User: The target is an Rrf2 family transcriptional regulator from Phycisphaerae.

Target sequence: MRLGRASSYAIFATAHLAQHMNGKPIQGRDIAEACGVPAGHLLKILQQLVRAQILSSERGPAGGFLLRKGARDITLLEIVEAIDGPISGDLQLRKVADEKEPTRRRLELTCRQVANHTRDVLRKADIAQLAGLR

Starting minibinder: SRKEEFRRYFERLAARGKISAKTAARLTREAARPDHRGPEQFRAAQRVARYLHDKVGNLTEEEKQELIRLINA

Folding the sequences together gives this model.
Amino acid sequence: MRLGRASSYAIFATAHLAQHMNGKPIQGRDIAEACGVPAGHLLKILQQLVRAQILSSERGPAGGFLLRKGARDITLLEIVEAIDGPISGDLQLRKVADEKEPTRRRLELTCRQVANHTRDVLRKADIAQLAGLR
Amino acid sequence: SRKEEFRRYFERLAARGKISAKTAARLTREAARPDHRGPEQFRAAQRVARYLHDKVGNLTEEEKQELIRLINA
Repeated sequence: MRLGRASSYAIFATAHLAQHMNGKPIQGRDIAEACGVPAGHLLKILQQLVRAQILSSERGPAGGFLLRKGARDITLLEIVEAIDGPISGDLQLRKVADEKEPTRRRLELTCRQVANHTRDVLRKADIAQLAGLR
Repeated sequence: SRKEEFRRYFERLAARGKISAKTAARLTREAARPDHRGPEQFRAAQRVARYLHDKVGNLTEEEKQELIRLINA
């Protein structure tokens, strides 16, 4: 399995915030510089994480981004799903066969099992662990 | 409990002369409101961290890292 580029950036940016928080927001450009990520691209990602209530933002010249909850309570699953959408076993095929067709049904079951295992792994991984804070 | 973890940290700072015992007790109560993990407790701890960094200018790097780990625990 391959994490998307945007999801990888989101994970690294969130871990950076966890490692360097002192109660003050960190500006998006400073996060981008620390992570080696293009600033414009990262700003979009940070805004998606704010929309998902993983981060919060403060406006103004002293503003920036903060964690909205503790790093231990931020899973990789919620970051990946905030950026790339829900991990599901749904087939991306237009109607190839009737929904009762046995091969289609067996494929659907397998895809759901793969999605479930992926979600379980990502749910058990949290930002505090990745950031070396626990 | 979260309150006990914060109390131990702030009492250490008080023992090192960084804050008063009265301030340590106050910051402990503020950081652990409520005294269970969750977004509300985390935000309370963030406000205390901001106060500490703004008003106590002589924290060591180790003391800063201990606080980061405590807040994110």

All structures and outcomes here are model-based predictions, untested by experiment.

The first step makes F42I and I71W in the binder. Phe42 rests against target Met21 and Leu67 through Gly70, and Ile71 also touches that methionine. Would this variant hurt the binder's grip?

Advisor: No, predicted binding holds about steady, and the starting design remains the parent, the best design so far. Binder Ile42 reaches only target Lys69, while Trp71 still meets Met21. New contacts from binder Gln46 and Ala49 to target Gly23 and Asn22 may offset the lost packing.

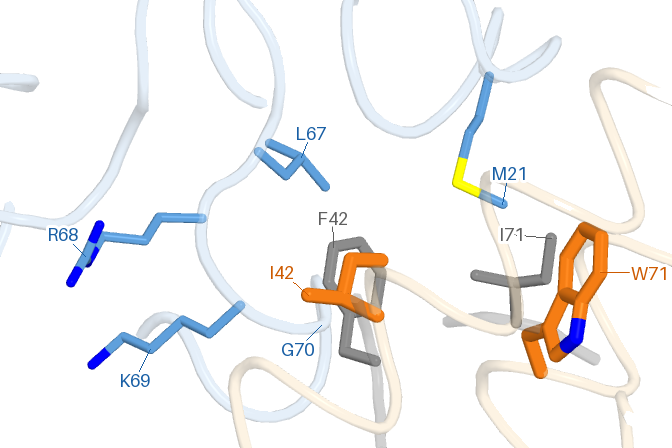
F42I and I71W, with old side chains gray, new ones orange, and target Met21 and Leu67 through Gly70 blue. Only one of the repeated predictions is pictured each time, with dashes for its possible hydrogen bonds; some don't hold up in repeat predictions, and the text doesn't count them.

User: Binder Gln65 and Ala73 only graze target Gln19 and Arg72, respectively. Do Q65Y and A73G undermine what the parent does well?

Advisor: No, they are predicted to build on it, and both carry forward. Tyr65 lies against target Leu133 and hydrogen-bonds to the Gly132 backbone, while Gly73's backbone bonds to target Arg72. Binder Arg69 also gains a bond to the Leu133 backbone. Either substitution could be helping to secure the binder's C-terminal end.

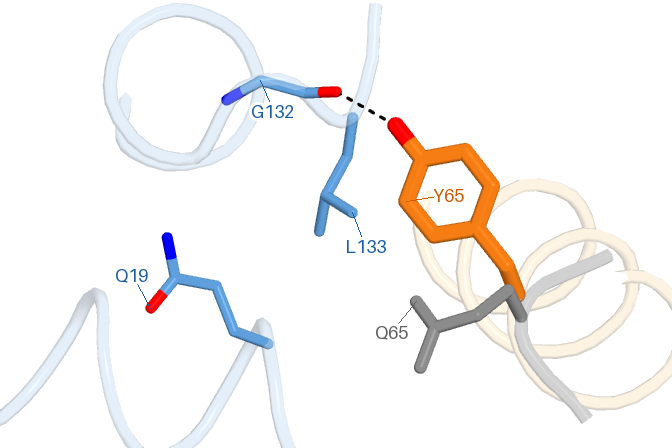
Q65Y beside target Gln19, Gly132 and Leu133.

User: Binder Gln46 touches target Met21, while Asn72 contacts target Leu133 and bonds to the backbone at Ala71 and Arg72. Tell me if Q46L with N72V compromises binding.

Advisor: Yes, predicted binding is severely compromised, so the parent stays. The variant cannot be placed reliably on the target. Both amides become hydrocarbon side chains, and losing the asparagine's side-chain hydrogen bond may contribute.

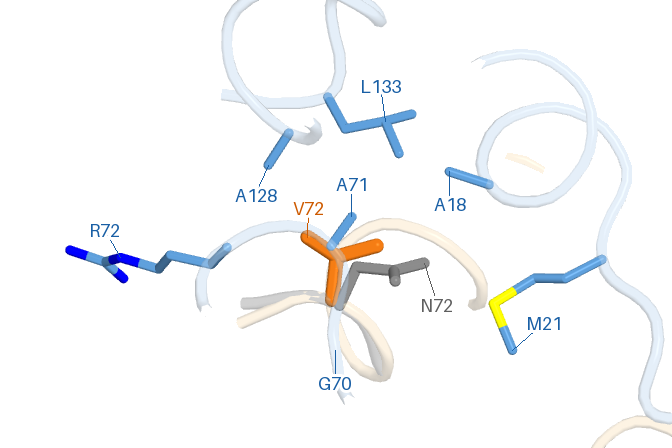
N72V overlaid on the parent's pose, near target Met21, Ala71 and Leu133.

User: R37S and N72Y replace that same asparagine and binder Arg37, which forms a salt bridge with target Asp73 but sits near the like-charged Arg72. Does this variant outperform the parent?

Advisor: No, it is predicted to underperform badly and is dropped. No dependable binding arrangement emerges. Tyrosine may be too large for the asparagine's site, though its effect cannot be separated from that of R37S.

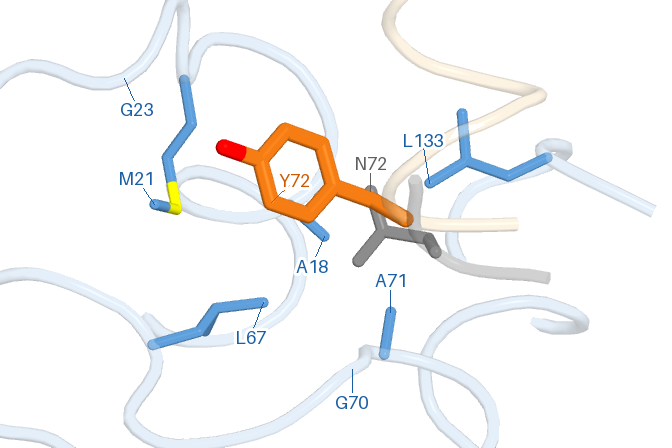
N72Y among target Ala18, Met21, Ala71 and Leu133.

User: R37E reverses that binder arginine's charge, and I71T replaces the isoleucine touching target Met21. Would this variant hurt the grip?

Advisor: No, the predicted grip improves, and this becomes the parent. Neither new residue keeps a steady target contact, but binder Gln46 gains a hydrogen bond to the target's Gly23 backbone, and binder Ile68 shifts from target Met21 to Gln19. Relief of repulsion near target Arg72 may let the binder settle differently.

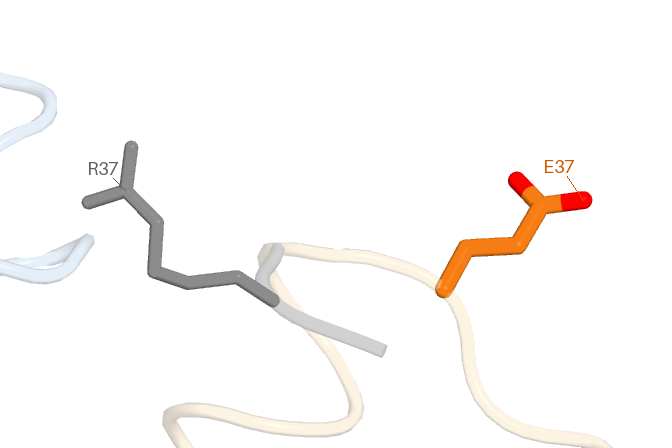
R37E, with the earlier binder overlaid on the variant's pose and no target residue close enough to draw.

User: Binder Arg50 lies along target Gly23 and Lys24, bonding to the glycine's backbone, and His53 touches target Asn22. Do R50W and H53Y undermine what the parent does well?

Advisor: Yes, they greatly undermine predicted binding, and neither is kept. The new rings touch the same residues, but Arg50's hydrogen bond disappears, as does the salt bridge from binder Asp54 to target Lys24. Bulkier rings may disturb the polar contacts along this target loop.

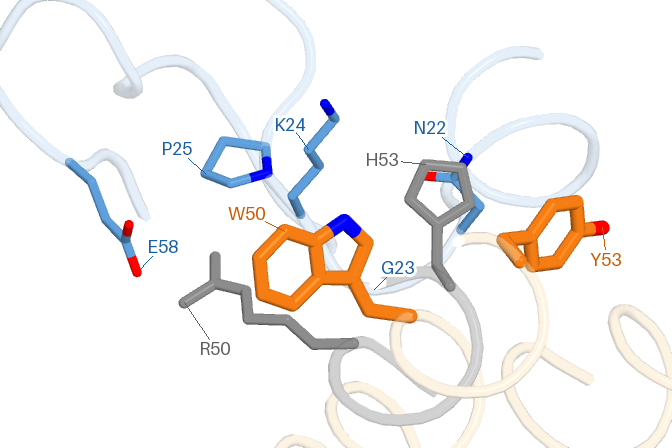
R50W and H53Y beside target Asn22, Gly23 and Lys24.

User: Binder Phe42 covers target Leu67 through Gly70, while Ala49 just brushes target Asn22 and Gly23. Tell me if F42Q with A49T compromises binding.

Advisor: Yes, modelled binding suffers heavily, and the parent stands. The variant's position is too uncertain to assign contacts. Glutamine may be a poor replacement for a broad nonpolar ring, and threonine could crowd the target loop.

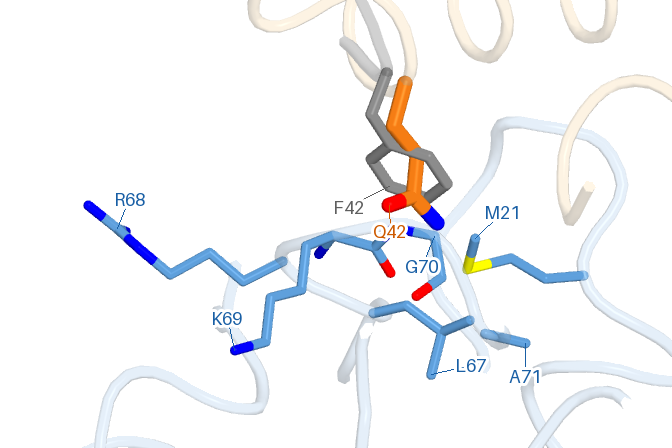
F42Q overlaid on the parent's pose, near target Met21 and Leu67 through Ala71.

User: Binder Asp54 pairs with target Lys24, and Asn72 now hydrogen-bonds to the backbone of target Ala18 and Met21. Does the D54S, N72G variant outperform the parent?

Advisor: No, it falls far behind in the predictions and is discarded. Ser54 has no stable partner, and Gly72 keeps only a backbone bond to target Ala71. Removing polar anchors from both contacting helices probably explains the drop.

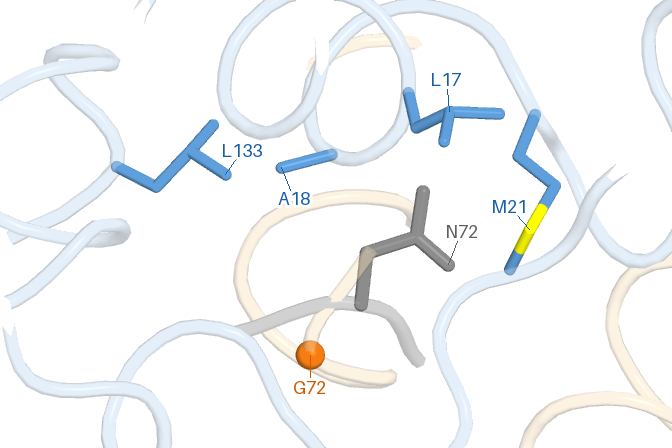
N72G near target Leu17, Ala18, Met21 and Leu133.

User: R50W and D54R replace the binder residues that bond to target Gly23 and Lys24. Would this variant hurt the grip?

Advisor: Yes, it is expected to weaken binding sharply, so the parent stays. No trustworthy pose is found. Arg54 would put positive charge near target Lys24, and tryptophan may again fail to replace Arg50's hydrogen bond.

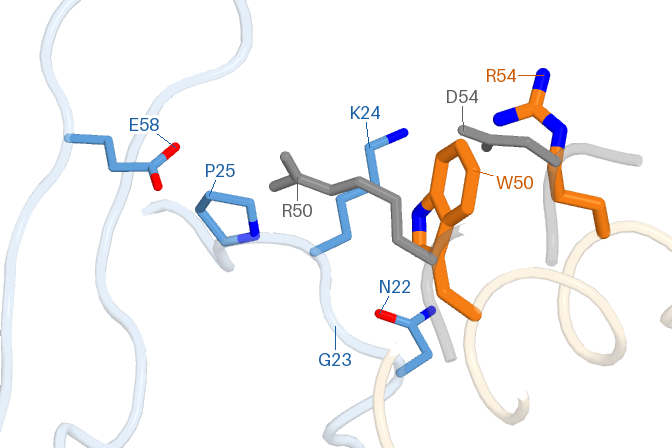
R50W and D54R with target Asn22 through Pro25 and Glu58.

User: Binder Phe42 sits on target Leu67 through Gly70, while Gln46 touches target Met21 and bonds to Gly23. Do F42K and Q46M undermine the parent's strengths?

Advisor: Yes, predicted binding is deeply undermined, and both are dropped. The binder has no clear placement. Lysine may be unwelcome beside target Arg68 and Lys69, and methionine cannot reproduce glutamine's hydrogen bonding.

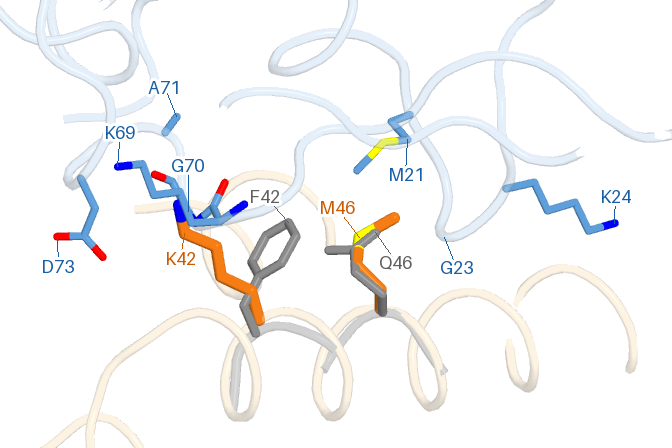
F42K and Q46M overlaid on the parent's pose, near target Met21, Gly23 and Lys69.

User: Binder Asn72 bonds to target Ala18 and Met21, and Gly73 pairs backbone to backbone with target Ala71 and Arg72. Tell me if N72F with G73A compromises binding.

Advisor: Yes, computed binding is badly compromised, leaving the parent in place. No reliable complex emerges. The starting design accommodates Ala73, so the likelier cause is phenylalanine, which adds bulk and removes the amide.

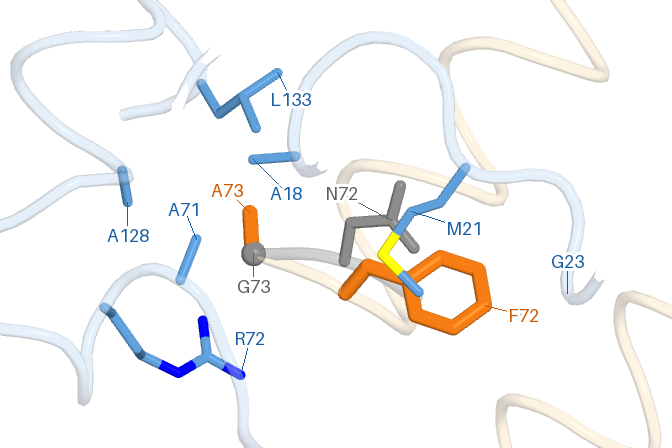
N72F and G73A among target Ala18, Met21, Ala71 and Arg72.

User: N72P and G73S change the same binder residues, with those same bonds to the target's backbone. Does this variant outperform the parent?

Advisor: No, it is predicted to do far worse and is set aside. Its contacts cannot be read with confidence. Proline lacks both the side-chain amide and a backbone NH, and it may distort the end of the binder's fourth helix.

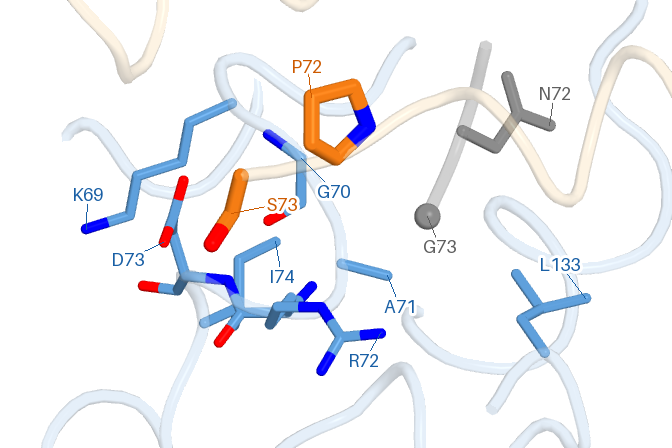
N72P and G73S overlaid on the parent's pose, near target Lys69 through Ile74 and Leu133.

User: Y65A and N72A shorten binder side chains that bond to the target's backbone, Tyr65 at Gly132 and Asn72 at Ala18 and Met21. Would this hurt the grip?

Advisor: Yes, the modelled grip weakens greatly, and neither substitution is kept. Ala65 makes no lasting contact, and Ala72 retains only the backbone bond to target Ala71. Alanine suits a helix, so the missing side-chain interactions are a likelier cause than misfolding.

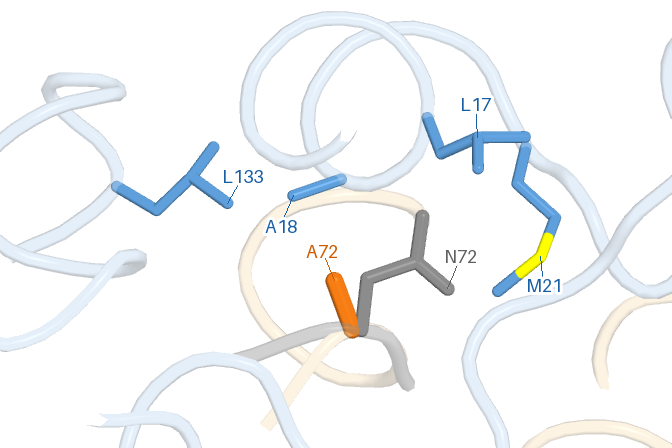
N72A beside target Leu17, Ala18, Met21 and Leu133.

User: Binder Asp54 has its salt bridge to target Lys24, and Gly73 its backbone bonds to target Ala71 and Arg72. Do D54Y and G73Y undermine what the parent does well?

Advisor: No, they are predicted to build on it, giving a new parent. Tyr54 hydrogen-bonds to target Asn22 and leans on it and Lys24. Tyr73 keeps the backbone bonds and nestles against target Arg72, Ala128, Leu133 and Arg134. The added packing plausibly outweighs the lost salt bridge, though neither tyrosine can be credited alone.

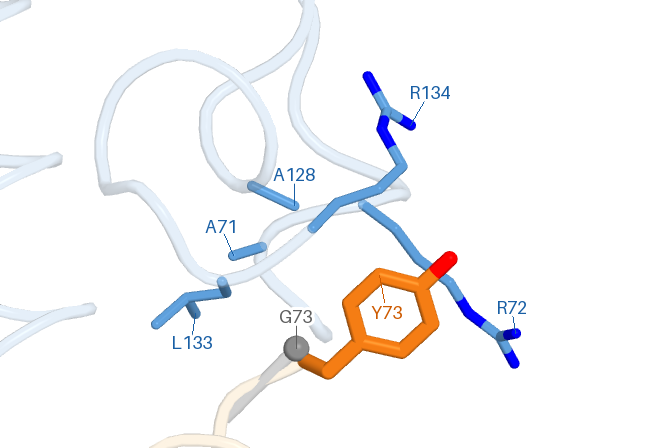
G73Y among target Ala71, Arg72, Ala128, Leu133 and Arg134.

User: F42R and Y73I replace that terminal tyrosine and binder Phe42, which contacts target Met21 and Leu67 through Gly70. Tell me if this compromises binding.

Advisor: Yes, predicted binding falls steeply, and the parent stays. The variant finds no convincing pose. Losing both rings probably costs packing, and Arg42 could be repelled by target Arg68 and Lys69.

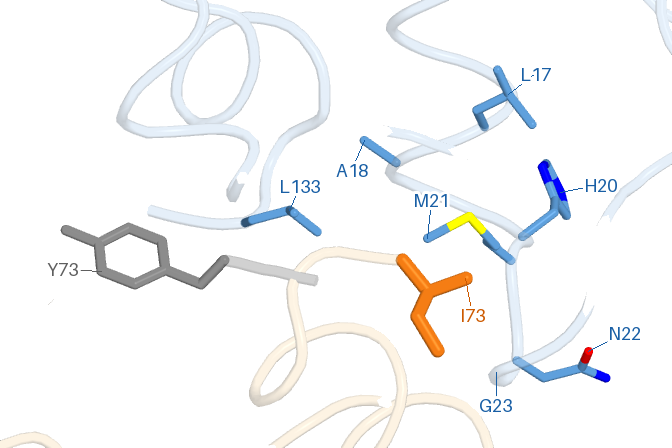
Y73I overlaid on the parent's pose, near target Ala18, Met21 and Leu133.

User: Binder Pro39 skims target Arg68, and His53 rests on target Asn22. Does the P39K, H53Y variant outperform the parent?

Advisor: No, its computed binding is far poorer, so it is dropped. Lys39 brings positive charge close to target Arg68, and Tyr53 shifts to target Met21 and Lys24, hydrogen-bonding to the lysine. Binder Arg50 and Tyr54 each lose some packing. Repulsion, crowding along the loop, or both may be responsible.

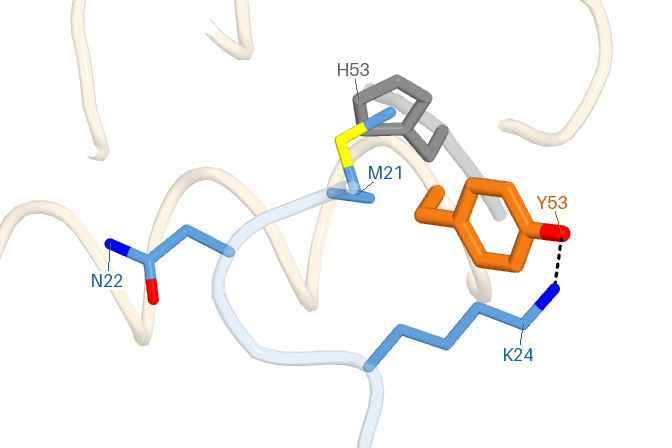
H53Y beside target Met21, Asn22 and Lys24.

User: Binder Gln46 touches target Met21 and Gly23, and His53 meets the Asn22 between them. Would Q46V with H53V hurt the grip?

Advisor: Yes, binding is expected to weaken drastically, and the parent is retained. Where the variant sits is uncertain. Short, branched valines may not reach the loop, and they tend to destabilize helices.

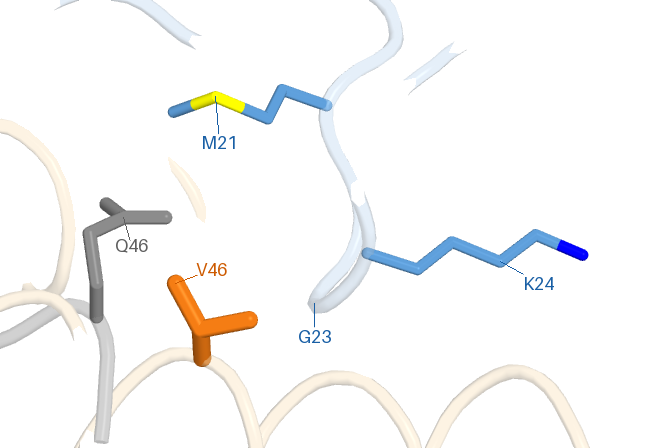
Q46V near target Met21, Gly23 and Lys24.

User: Binder Tyr54 engages target Asn22 and Lys24, while Tyr73 lies against target Arg72, Ala128, Leu133 and Arg134. Do Y54E and Y73A undermine the parent's strengths?

Advisor: Yes, they strongly undermine modelled binding and are not carried forward. Glu54 forms no steady contact despite the target's Lys24, and Ala73 keeps only a backbone bond to target Ala71. This suggests that ring packing matters at one or both sites.

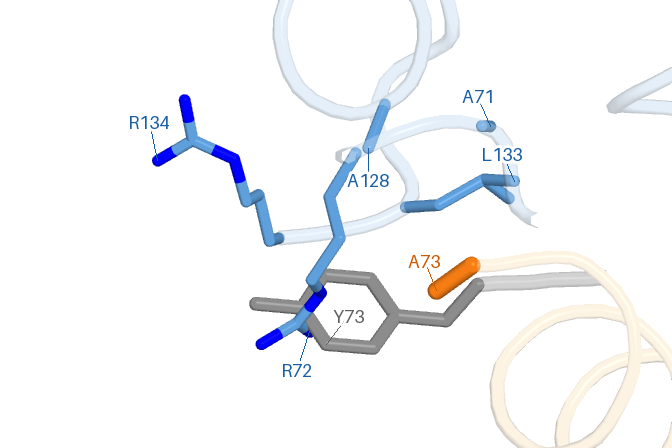
Y73A with target Ala71, Arg72, Ala128, Leu133 and Arg134.

User: Binder Pro39 hardly reaches target Arg68, and Tyr54 bonds to target Asn22 while touching Lys24. Tell me if P39E with Y54H compromises binding.

Advisor: No, predicted binding is intact and about equal, so the parent stays. Glu39 forms a salt bridge with target Arg68. His54 bonds to the side chain and backbone of target Asn22 and still touches Lys24. Histidine seems able to stand in for tyrosine, although the new salt bridge could mask a cost.

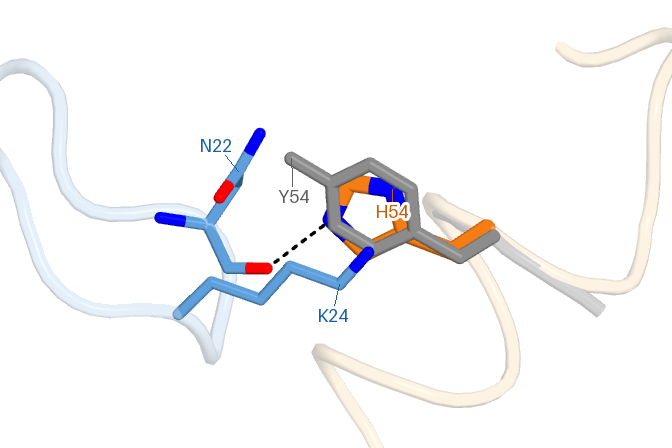
Y54H beside target Asn22 and Lys24.

User: Which design comes out best overall?

Advisor: The one carrying R37E, D54Y, Q65Y, I71T and A73Y, with position 73 changed by way of glycine. It is predicted to bind far better than the starting design, and its interface is modelled with confidence.

Final sequence: SRKEEFRRYFERLAARGKISAKTAARLTREAARPDHEGPEQFRAAQRVARYLHYKVGNLTEEEKYELIRLTNY

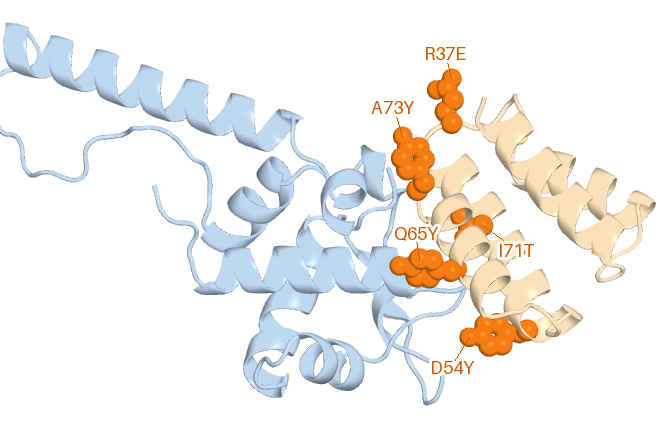
The final complex, with the target pale blue, the binder pale orange, and side chains that differ from the start as orange spheres.

User: What does this target want from a binder?

Advisor: The substitutions come in pairs, so individual preferences are inferences. On the binder's third helix, the predictions favor a nonpolar residue at 42 against target Leu67 through Gly70, where phenylalanine covers more than isoleucine. Along the target's Met21 to Lys24 loop, they favor Gln46, Arg50, His53 and a hydrogen-bonding ring at 54, either tyrosine or histidine.

At the binder's C-terminal end, they favor Asn72, whose small amide reaches the backbone of target Ala18 and Met21. Every variant replacing it fares far worse. Binder Tyr73 adds packing between target Arg72 and the target's C-terminal residues, supported by binder Arg69 at Gly132 and Leu133, and binder Ile68 at Gln19 and His20.

The predictions argue against positive charge at binder positions 37, 39 and 42, near the target's basic Arg68, Lys69 and Arg72. They also disfavor glutamine at 42, hydrophobic replacements at 46, tryptophan at 50, and tyrosine or valine at 53.